Designing a minibinder against the UPF0102 protein DB345_19705

Target, from Verrucomicrobiota, possibly one domain of the full protein: MVLARSIARVLSRWRSSISSEQPEHILLGRKGERLAARHLARNRHKVLYRNFRAPGGGEVDIVARDVPHGELVFIEVKTRSSEEHGRPLDAVDRKKRRLILRGAMAWLRMLDMPDITYRFDVVEVVMTDPVEIRHIENAFSLPDNYIY

Starting binder, 91 residues: MKVKDYWEVLVKIEDEEDEDEIAELIVEELVKEAEEKYGGKVVAGAQPVYGADDDDGDTFLIAVLVIDEDDEDDEEDYEEALIKAFVAFNL

The two are predicted to dock like this:
């Protein structure tokens, strides 16, 4: 209680001094990730972790469990401005897929999740009013030569 | 790994524009206070928590792990333990 009040005081001072310093694209991406996680939670997924970063450089935006299907889901969030509304979504490029795959494998090893099925999804967040969210299941898969 | 102390707190952050940034600052302050009180290594983090009927994600679980200053394990091992705690909370 005393600690929470002290934290609120510090954060109020911080907010007034640095609230305009972050690049616009960083702020947009963070909001998109929040909206994607809320969408997943409202749509039968249990969000387990946001912004996982593996020591070897792998990364996953959202890790969730698809409750009805019993699958672990590694999600890449694609945030788009309202000016991009109506443009085709670019596929997740090969370099990004490898980064996500590395993160997913690190996650599975770290949490010792044998025998769990998993998939890779994309959640597109377009910052229109209202926001439009599209969940693309099984957006990509492991390469055939990826042994694990 | 020699854990000296561990605690959690649920914090509702009522600033929809900057809630992630505010959570990060709370984590930084808790680390500073823990380091001053205990000495040694402190690892902390925050993750939003989603309810079954109200999925706003404005409540954050903040966890603090205080490591015995004799412990020479890699920092990655401490971060792993913290992640496991967050996952366990959300299961």
């Amino acid at each position: 209680m005393v600690l929470a009040r002290s934290i609120a005081r510090v954060l109020s001072r911080w907010r007034s001094s640095i609230s305009s310093e972050q690049p616009e694209h960083i702020l947009l991406g963070r909001k998109g990730e929040r909206l994607a996680a809320r969408h997943l939670a409202r749509n039968r997924h249990k969000v387990l972790y946001r912004n996982f970063r593996a020591p070897g450089g792998g990364e996953v935006d959202i890790v969730a469990r698809d409750v009805p299907h019993g699958e672990l889901v590694f999600i890449e969030v694609k945030t788009r401005s309202s000016e991009e509304h109506g443009r085709p979504l670019d596929a997740v490029d090969r370099k990004k897929r490898r980064l996500i795959l590395r993160g997913a494998m690190a996650w599975l090893r770290m949490l010792d999740m044998p025998d769990i099925t998993y998939r890779f999804d994309v959640v597109e967040v377009v910052m229109t009013d209202p926001v439009e969210i599209r969940h693309i299941e099984n957006a990509f898969s492991l390469p055939d030569n990826y042994i694990y | 790994m020699k854990v000296k102390d561990y605690w959690e707190v649920l914090v509702k952050i009522e600033d929809e524009e900057d809630e992630d940034e505010i959570a990060e600052l709370i984590v930084e302050e808790l680390v500073k206070e823990a380091e001053e009180k205990y000495g040694g290594k402190v690892v902390a983090g925050a993750q939003p928590v989603y309810g079954a009927d109200d999925d706003d994600g404005d409540t954050f679980l903040i966890a603090v792990l205080v490591i015995d200053e004799d412990d020479e394990d890699d920092e990655e091992d401490y971060e792993e333990a913290l992640i496991k705690a967050f996952v366990a909370f959300n299961l």

In the starting model, the binder's first helix and nearby loops lay against the target's L11, W14 and an arginine-rich surface including R30, R34, R38 and R50. Its second strand met target Y49 and R50, and its second helix covered a hydrophobic patch formed by Y49, F52, W107, M110 and L111. All structures and binding outcomes here were computed, not measured in the lab. Each candidate carried changes to the best binder design so far.

1. The complex with the binder bearing P48I/I83L was predicted to be far looser than the starting one. P48, in the binder's second strand, had rested against target R50, while I83, in its second helix, had filled the hydrophobic patch. The candidate could not be placed reliably, so its contacts offered no explanation, and it was dropped.

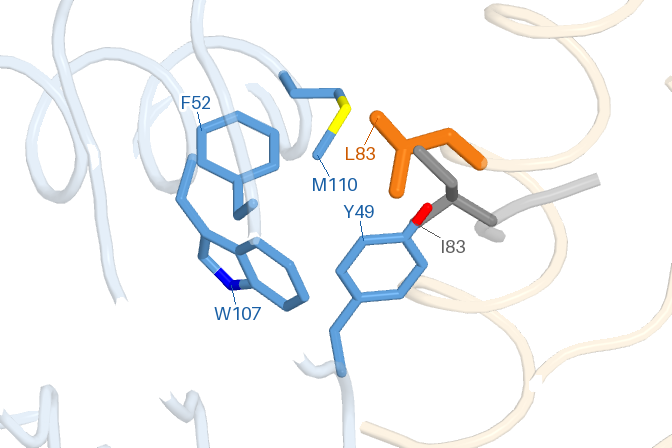
I83L with target Y49, F52, W107 and M110, showing the old side chain in gray, the new in orange and the target's residues in blue. In every panel, a dashed line is a polar contact in that particular model; the text follows the consensus of the predictions, so the two can differ.

2. D15T left the design an equally good predicted binder. The loop aspartate had no lasting contact, and threonine only grazed target W14, so this peripheral position probably mattered little. Contacts elsewhere were traded without net benefit, and the starting design stayed.

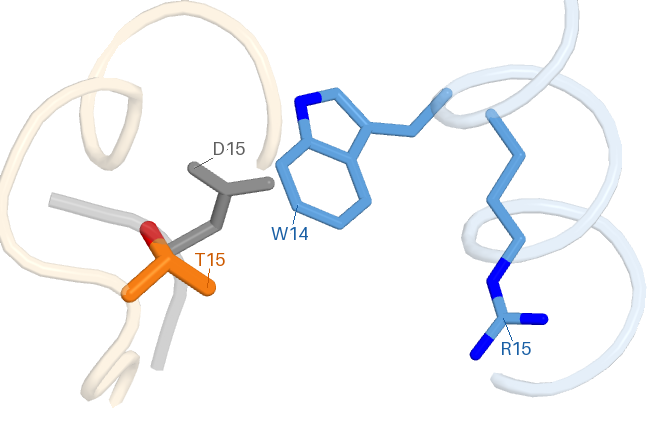
D15T beside target W14 and R15.

3. In the modelled complex, the I83L variant bound about as favorably as the starting design, and it was not kept. Leucine, similar to isoleucine in size and hydrophobicity, retained target Y49, F52, W107 and M110 and also reached L111. This suggested that the first candidate had suffered from P48I, alone or in combination.

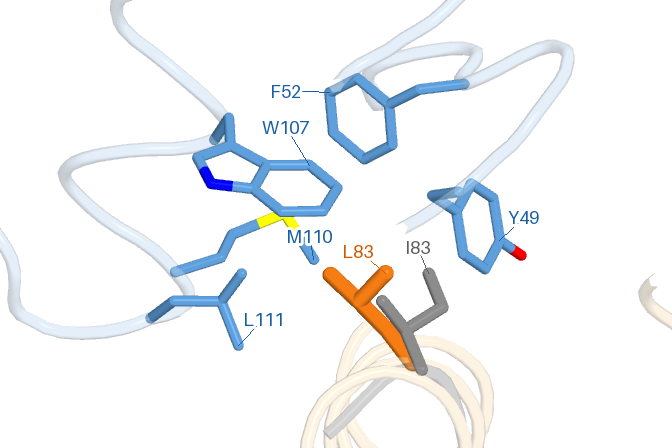
I83L among target Y49, F52, W107, M110 and L111.

4. Relative to the starting design, D15S/E21A/I22F/L30T did not appreciably alter the predicted association. Position 15 stayed out of contact. In the first helix, A21 lost the glutamate's salt bridge to target R30, F22 only brushed target L11, and T30 let go of target L3. Binder D18 formed its own bridge to R30, perhaps compensating. None of the changes was retained.

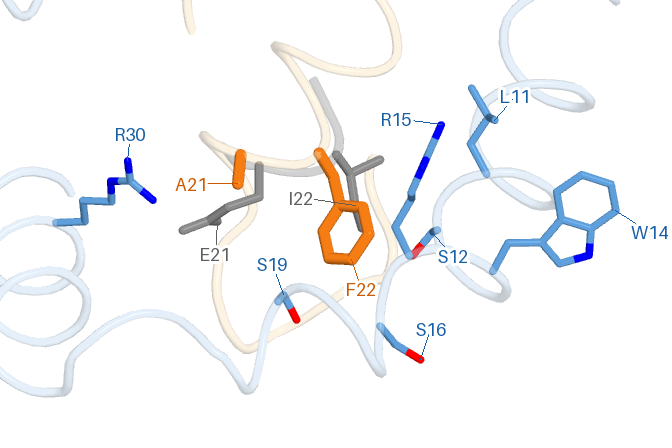
I22F and E21A near target L11, W14, R15 and R30.

5. E16Y/D18S/E21H/Q47E was a predicted setback and was discarded. Y16 kept the loop's backbone hydrogen bond to target R34 and leaned on R38, while S18 and H21 lay against target W14. However, H21 lacked the salt bridge to target R30, and E47 lacked the glutamine's hydrogen bond to the backbone of target R50. These polar losses may have outweighed the added packing, though no single change could be blamed.

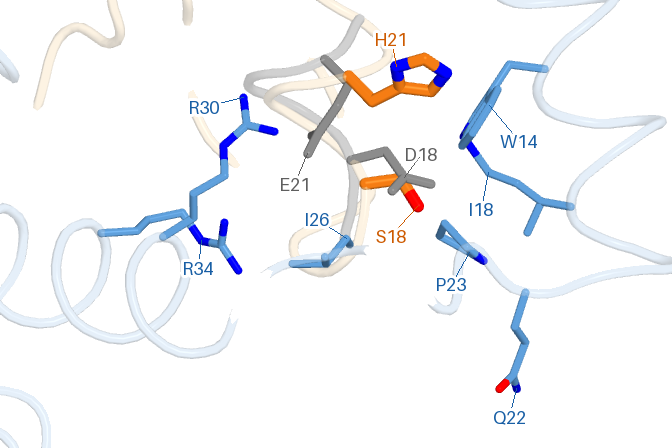
E21H and D18S near target W14, R30 and R34.

6. With D20F, the complex was expected to be far looser, and the starting design remained the best so far. D20, in the first helix, had formed salt bridges with target R34 and R50. Phenylalanine touched both arginines but could not balance their charge, and binder E24 also lost its bridge to target R30. A bulky, uncharged ring apparently suited this basic surface poorly.

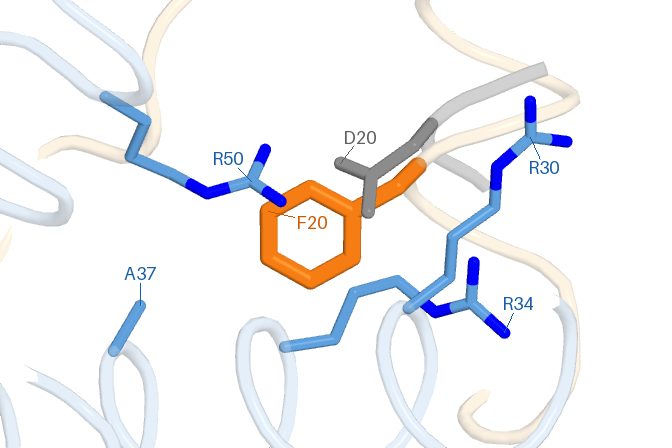
D20F among target R30, R34, A37 and R50.

7. E24P/E29H/Y50F/D55N made the design a much weaker predicted binder, with no trustworthy placement, and was set aside. Binder E24 had paired with target R30, Y50 had nestled against target A37, A41 and V47, and E29 and D55 had been marginal. Proline can disrupt a helix, making E24P a plausible cause, but the loss of Y50's hydroxyl and of negative charge could also have contributed.

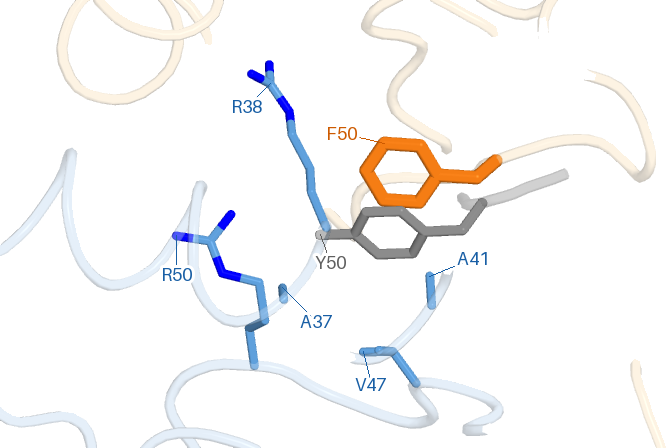
Y50F, laid onto the earlier design's pose, with target A37, R38, A41, V47 and R50.

8. The L91Q variant was modelled as binding more favorably and became the best design so far. The binder's terminal leucine had only skimmed target L48 and R65, and glutamine skimmed these and K46. A polar side chain may have suited this charged rim better, but such light contacts did not really explain the gain.

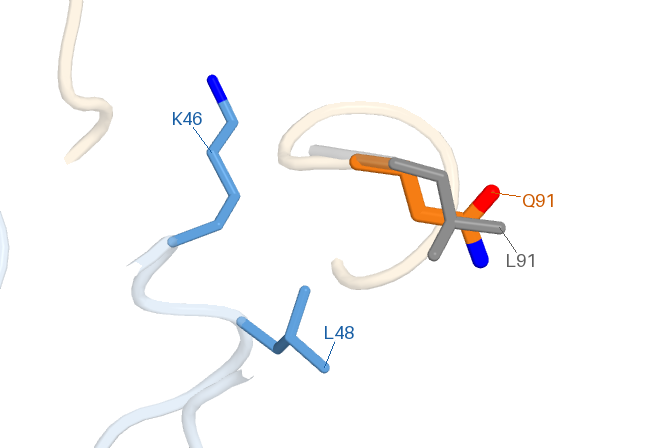
L91Q beside target K46 and L48.

9. Against the L91Q design, E16Y/E19H made no clear difference to the computed association and was not adopted. Y16 exchanged the loop's backbone hydrogen bond to target R34 for packing and a hydrogen bond with target R15. H19, in the first helix, gave up the glutamate's salt bridge to R34. Either the gains offset the losses or those bonds were dispensable.

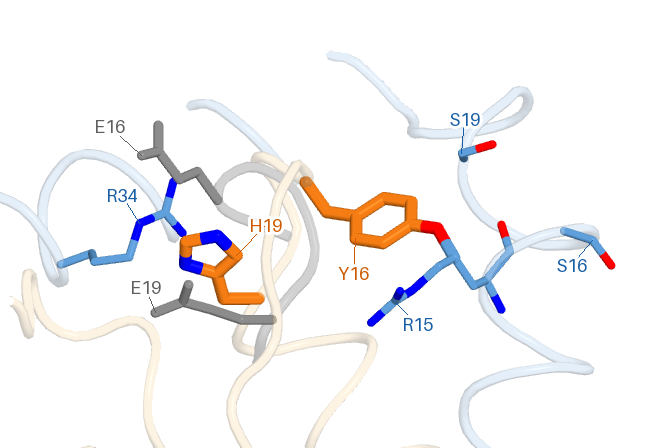
E16Y and E19H near target R15, S16, S19 and R34.

10. G57S was a neutral change in the prediction and was not carried forward. The loop glycine had no persistent contact, and serine reached target R38 only lightly. Binder E29 and D58 gained salt bridges to target R9 and R38 respectively, while binder I26 left target L11. Extra ion pairs evidently did not guarantee a gain.

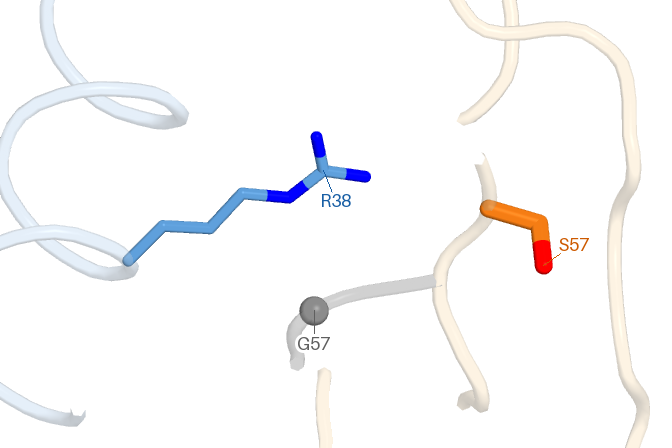
G57S beside target R38, with the old binder laid onto the new pose.

11. The complex bearing N90H was predicted to be looser than with the best design so far, so asparagine stayed. At the end of the second helix, N90 had packed against target L48 and hydrogen-bonded to its backbone. Histidine lay against target K46 and L48 without that bond, suggesting that packing alone could not replace it.

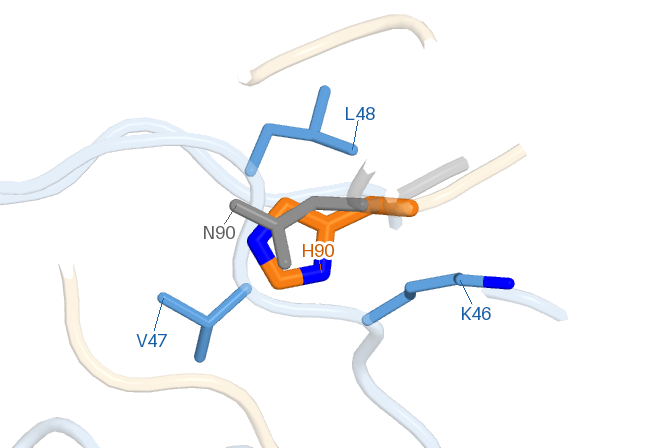
N90H with target K46, V47 and L48.

12. E17D left predicted binding about as strong as before and was passed over. The loop glutamate had formed a salt bridge with target K31, whereas the shorter aspartate made only glancing contact with K31 and R34. That bridge was probably worth little, although binder E21, L25 and E29 gained packing that could have masked its loss.

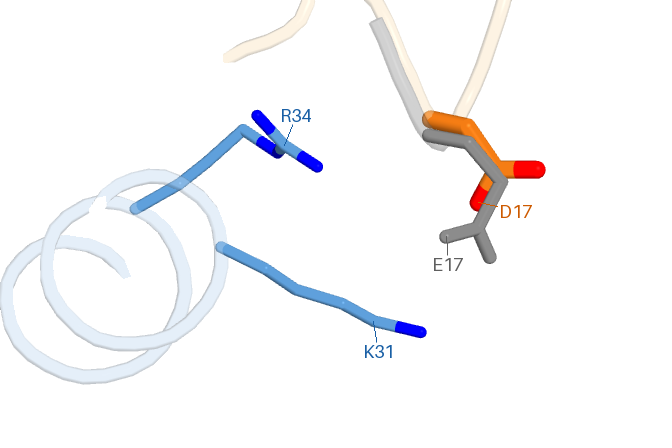
E17D near target K31 and R34.

13. In the model, the V11I variant bound about as well as the best design so far, which stayed in place. V11, in the binder's first strand, had sat against target A4 and A8, and the larger isoleucine instead brushed target L3 and I7. The extra carbon seemed to rearrange the hydrophobic contacts without improving them.

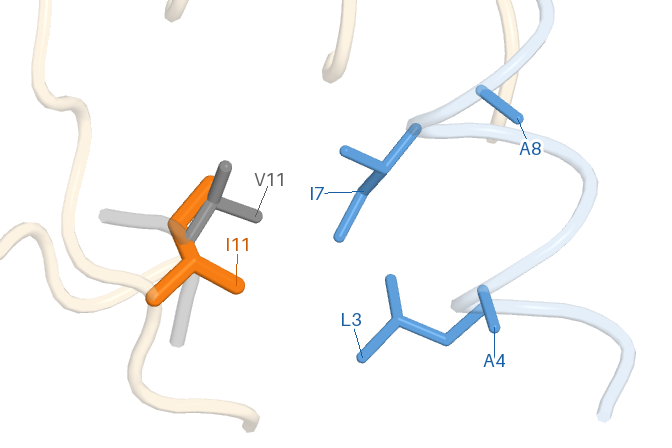
V11I near target L3, A4, I7 and A8.

14. Relative to the best design so far, E19K weakened the predicted association and was rejected. Lysine still lay against target R34, but the glutamate's salt bridge gave way to two neighboring positive charges. Binder K32 also came close to target R13. Since histidine had been tolerated at position 19 alongside E16Y, repulsion was a likelier cause than the missing bridge alone.

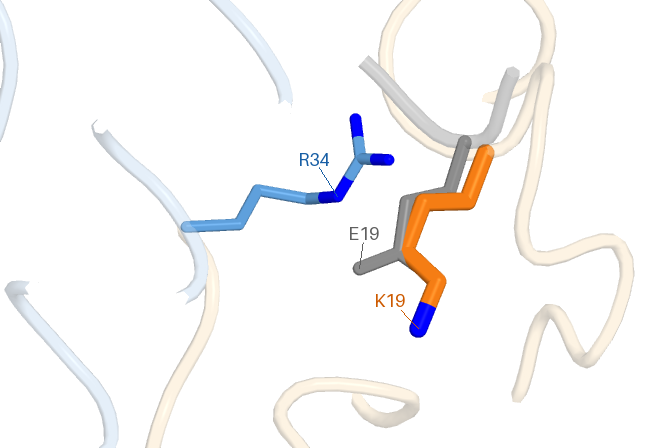
E19K beside target R34.

15. Y6T/L25E/D55E/N90H was a predicted improvement and became the best design so far, joining L91Q. Positions 6 and 55 had no stable contact before or after. In the first helix, L25 had packed against target W14, whereas E25 hydrogen-bonded to it, paired with target R13 and touched V10. The pose shifted, and binder E16 gained a salt bridge to target R38 while E17, E19 and D20 each lost one. Unlike in candidate 11, H90 found a backbone partner, target V47, to replace the asparagine's bond to L48. That may explain why histidine was now acceptable, though credit belonged to the set.

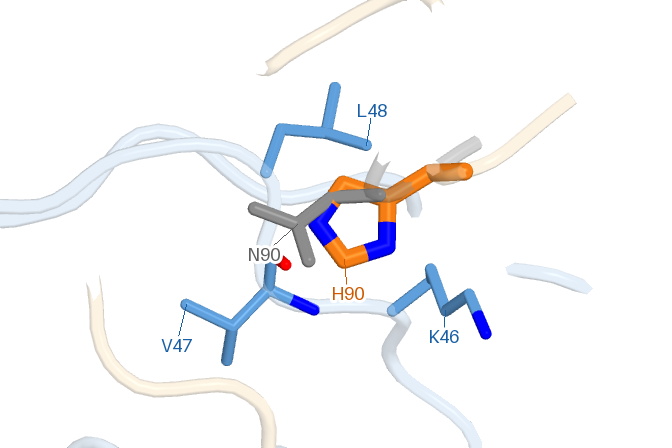
N90H with target K46, V47 and L48.

16. The complex bearing G51Y/E79F was computed to be tighter still, and both changes were kept. Loop position 51 stayed clear of the target. In the second helix, E79 had only grazed target R53, but F79 settled against target F52, P55 and M110, extending the hydrophobic interface. The pose moved again, and binder D20 paired with target R30. The new aromatic packing was the likeliest source of the gain, although neither change was tested alone.

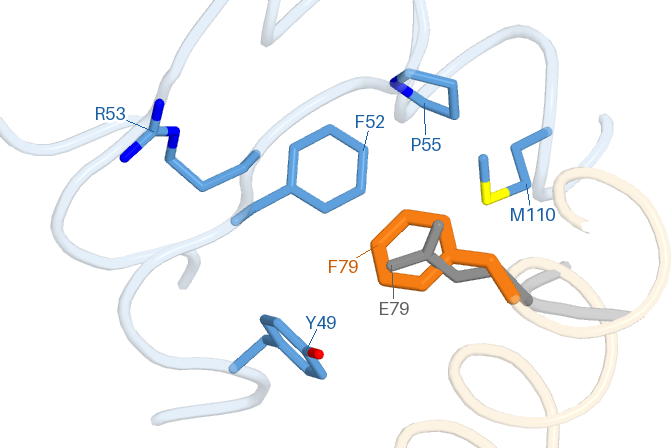
E79F among target Y49, F52, R53, P55 and M110.

The best design overall carried Y6T/L25E/G51Y/D55E/E79F/N90H/L91Q and was predicted to bind far better than the start, with a confidently modelled interface.

Final binder: MKVKDTWEVLVKIEDEEDEDEIAEEIVEELVKEAEEKYGGKVVAGAQPVYYADDEDGDTFLIAVLVIDEDDEDDEEDYFEALIKAFVAFHQ

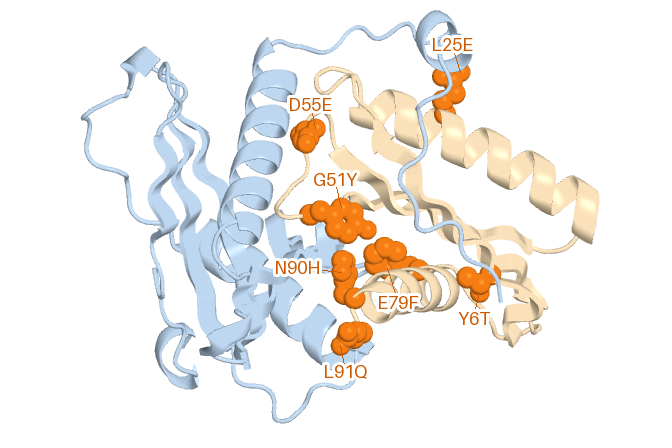
The whole final complex, with the target pale blue, the binder pale orange and side chains that differ from the start as orange spheres.

For this target, the predictions favored a hydrophobic helix face together with an acidic region. Binder F79, I83, F86 and V87 covered the target patch from Y49 and F52 to W107, M110 and L111, with leucine also acceptable at 83. Binder E16, D20, E21 and D58 supplied negative charge to target R30, R34 and R38, although several individual salt bridges proved expendable. Between these regions, binder Q47 hydrogen-bonded to the backbone of target R50, while P48 and Y50 packed against that arginine. Position 90 fared best with a polar side chain bonded to the backbone of target V47 or L48, and glutamine was preferred to leucine at 91. The predictions argued against a positive charge at 19 and a bulky hydrophobe at 20 and, less directly, against replacing P48 or putting proline into the first helix.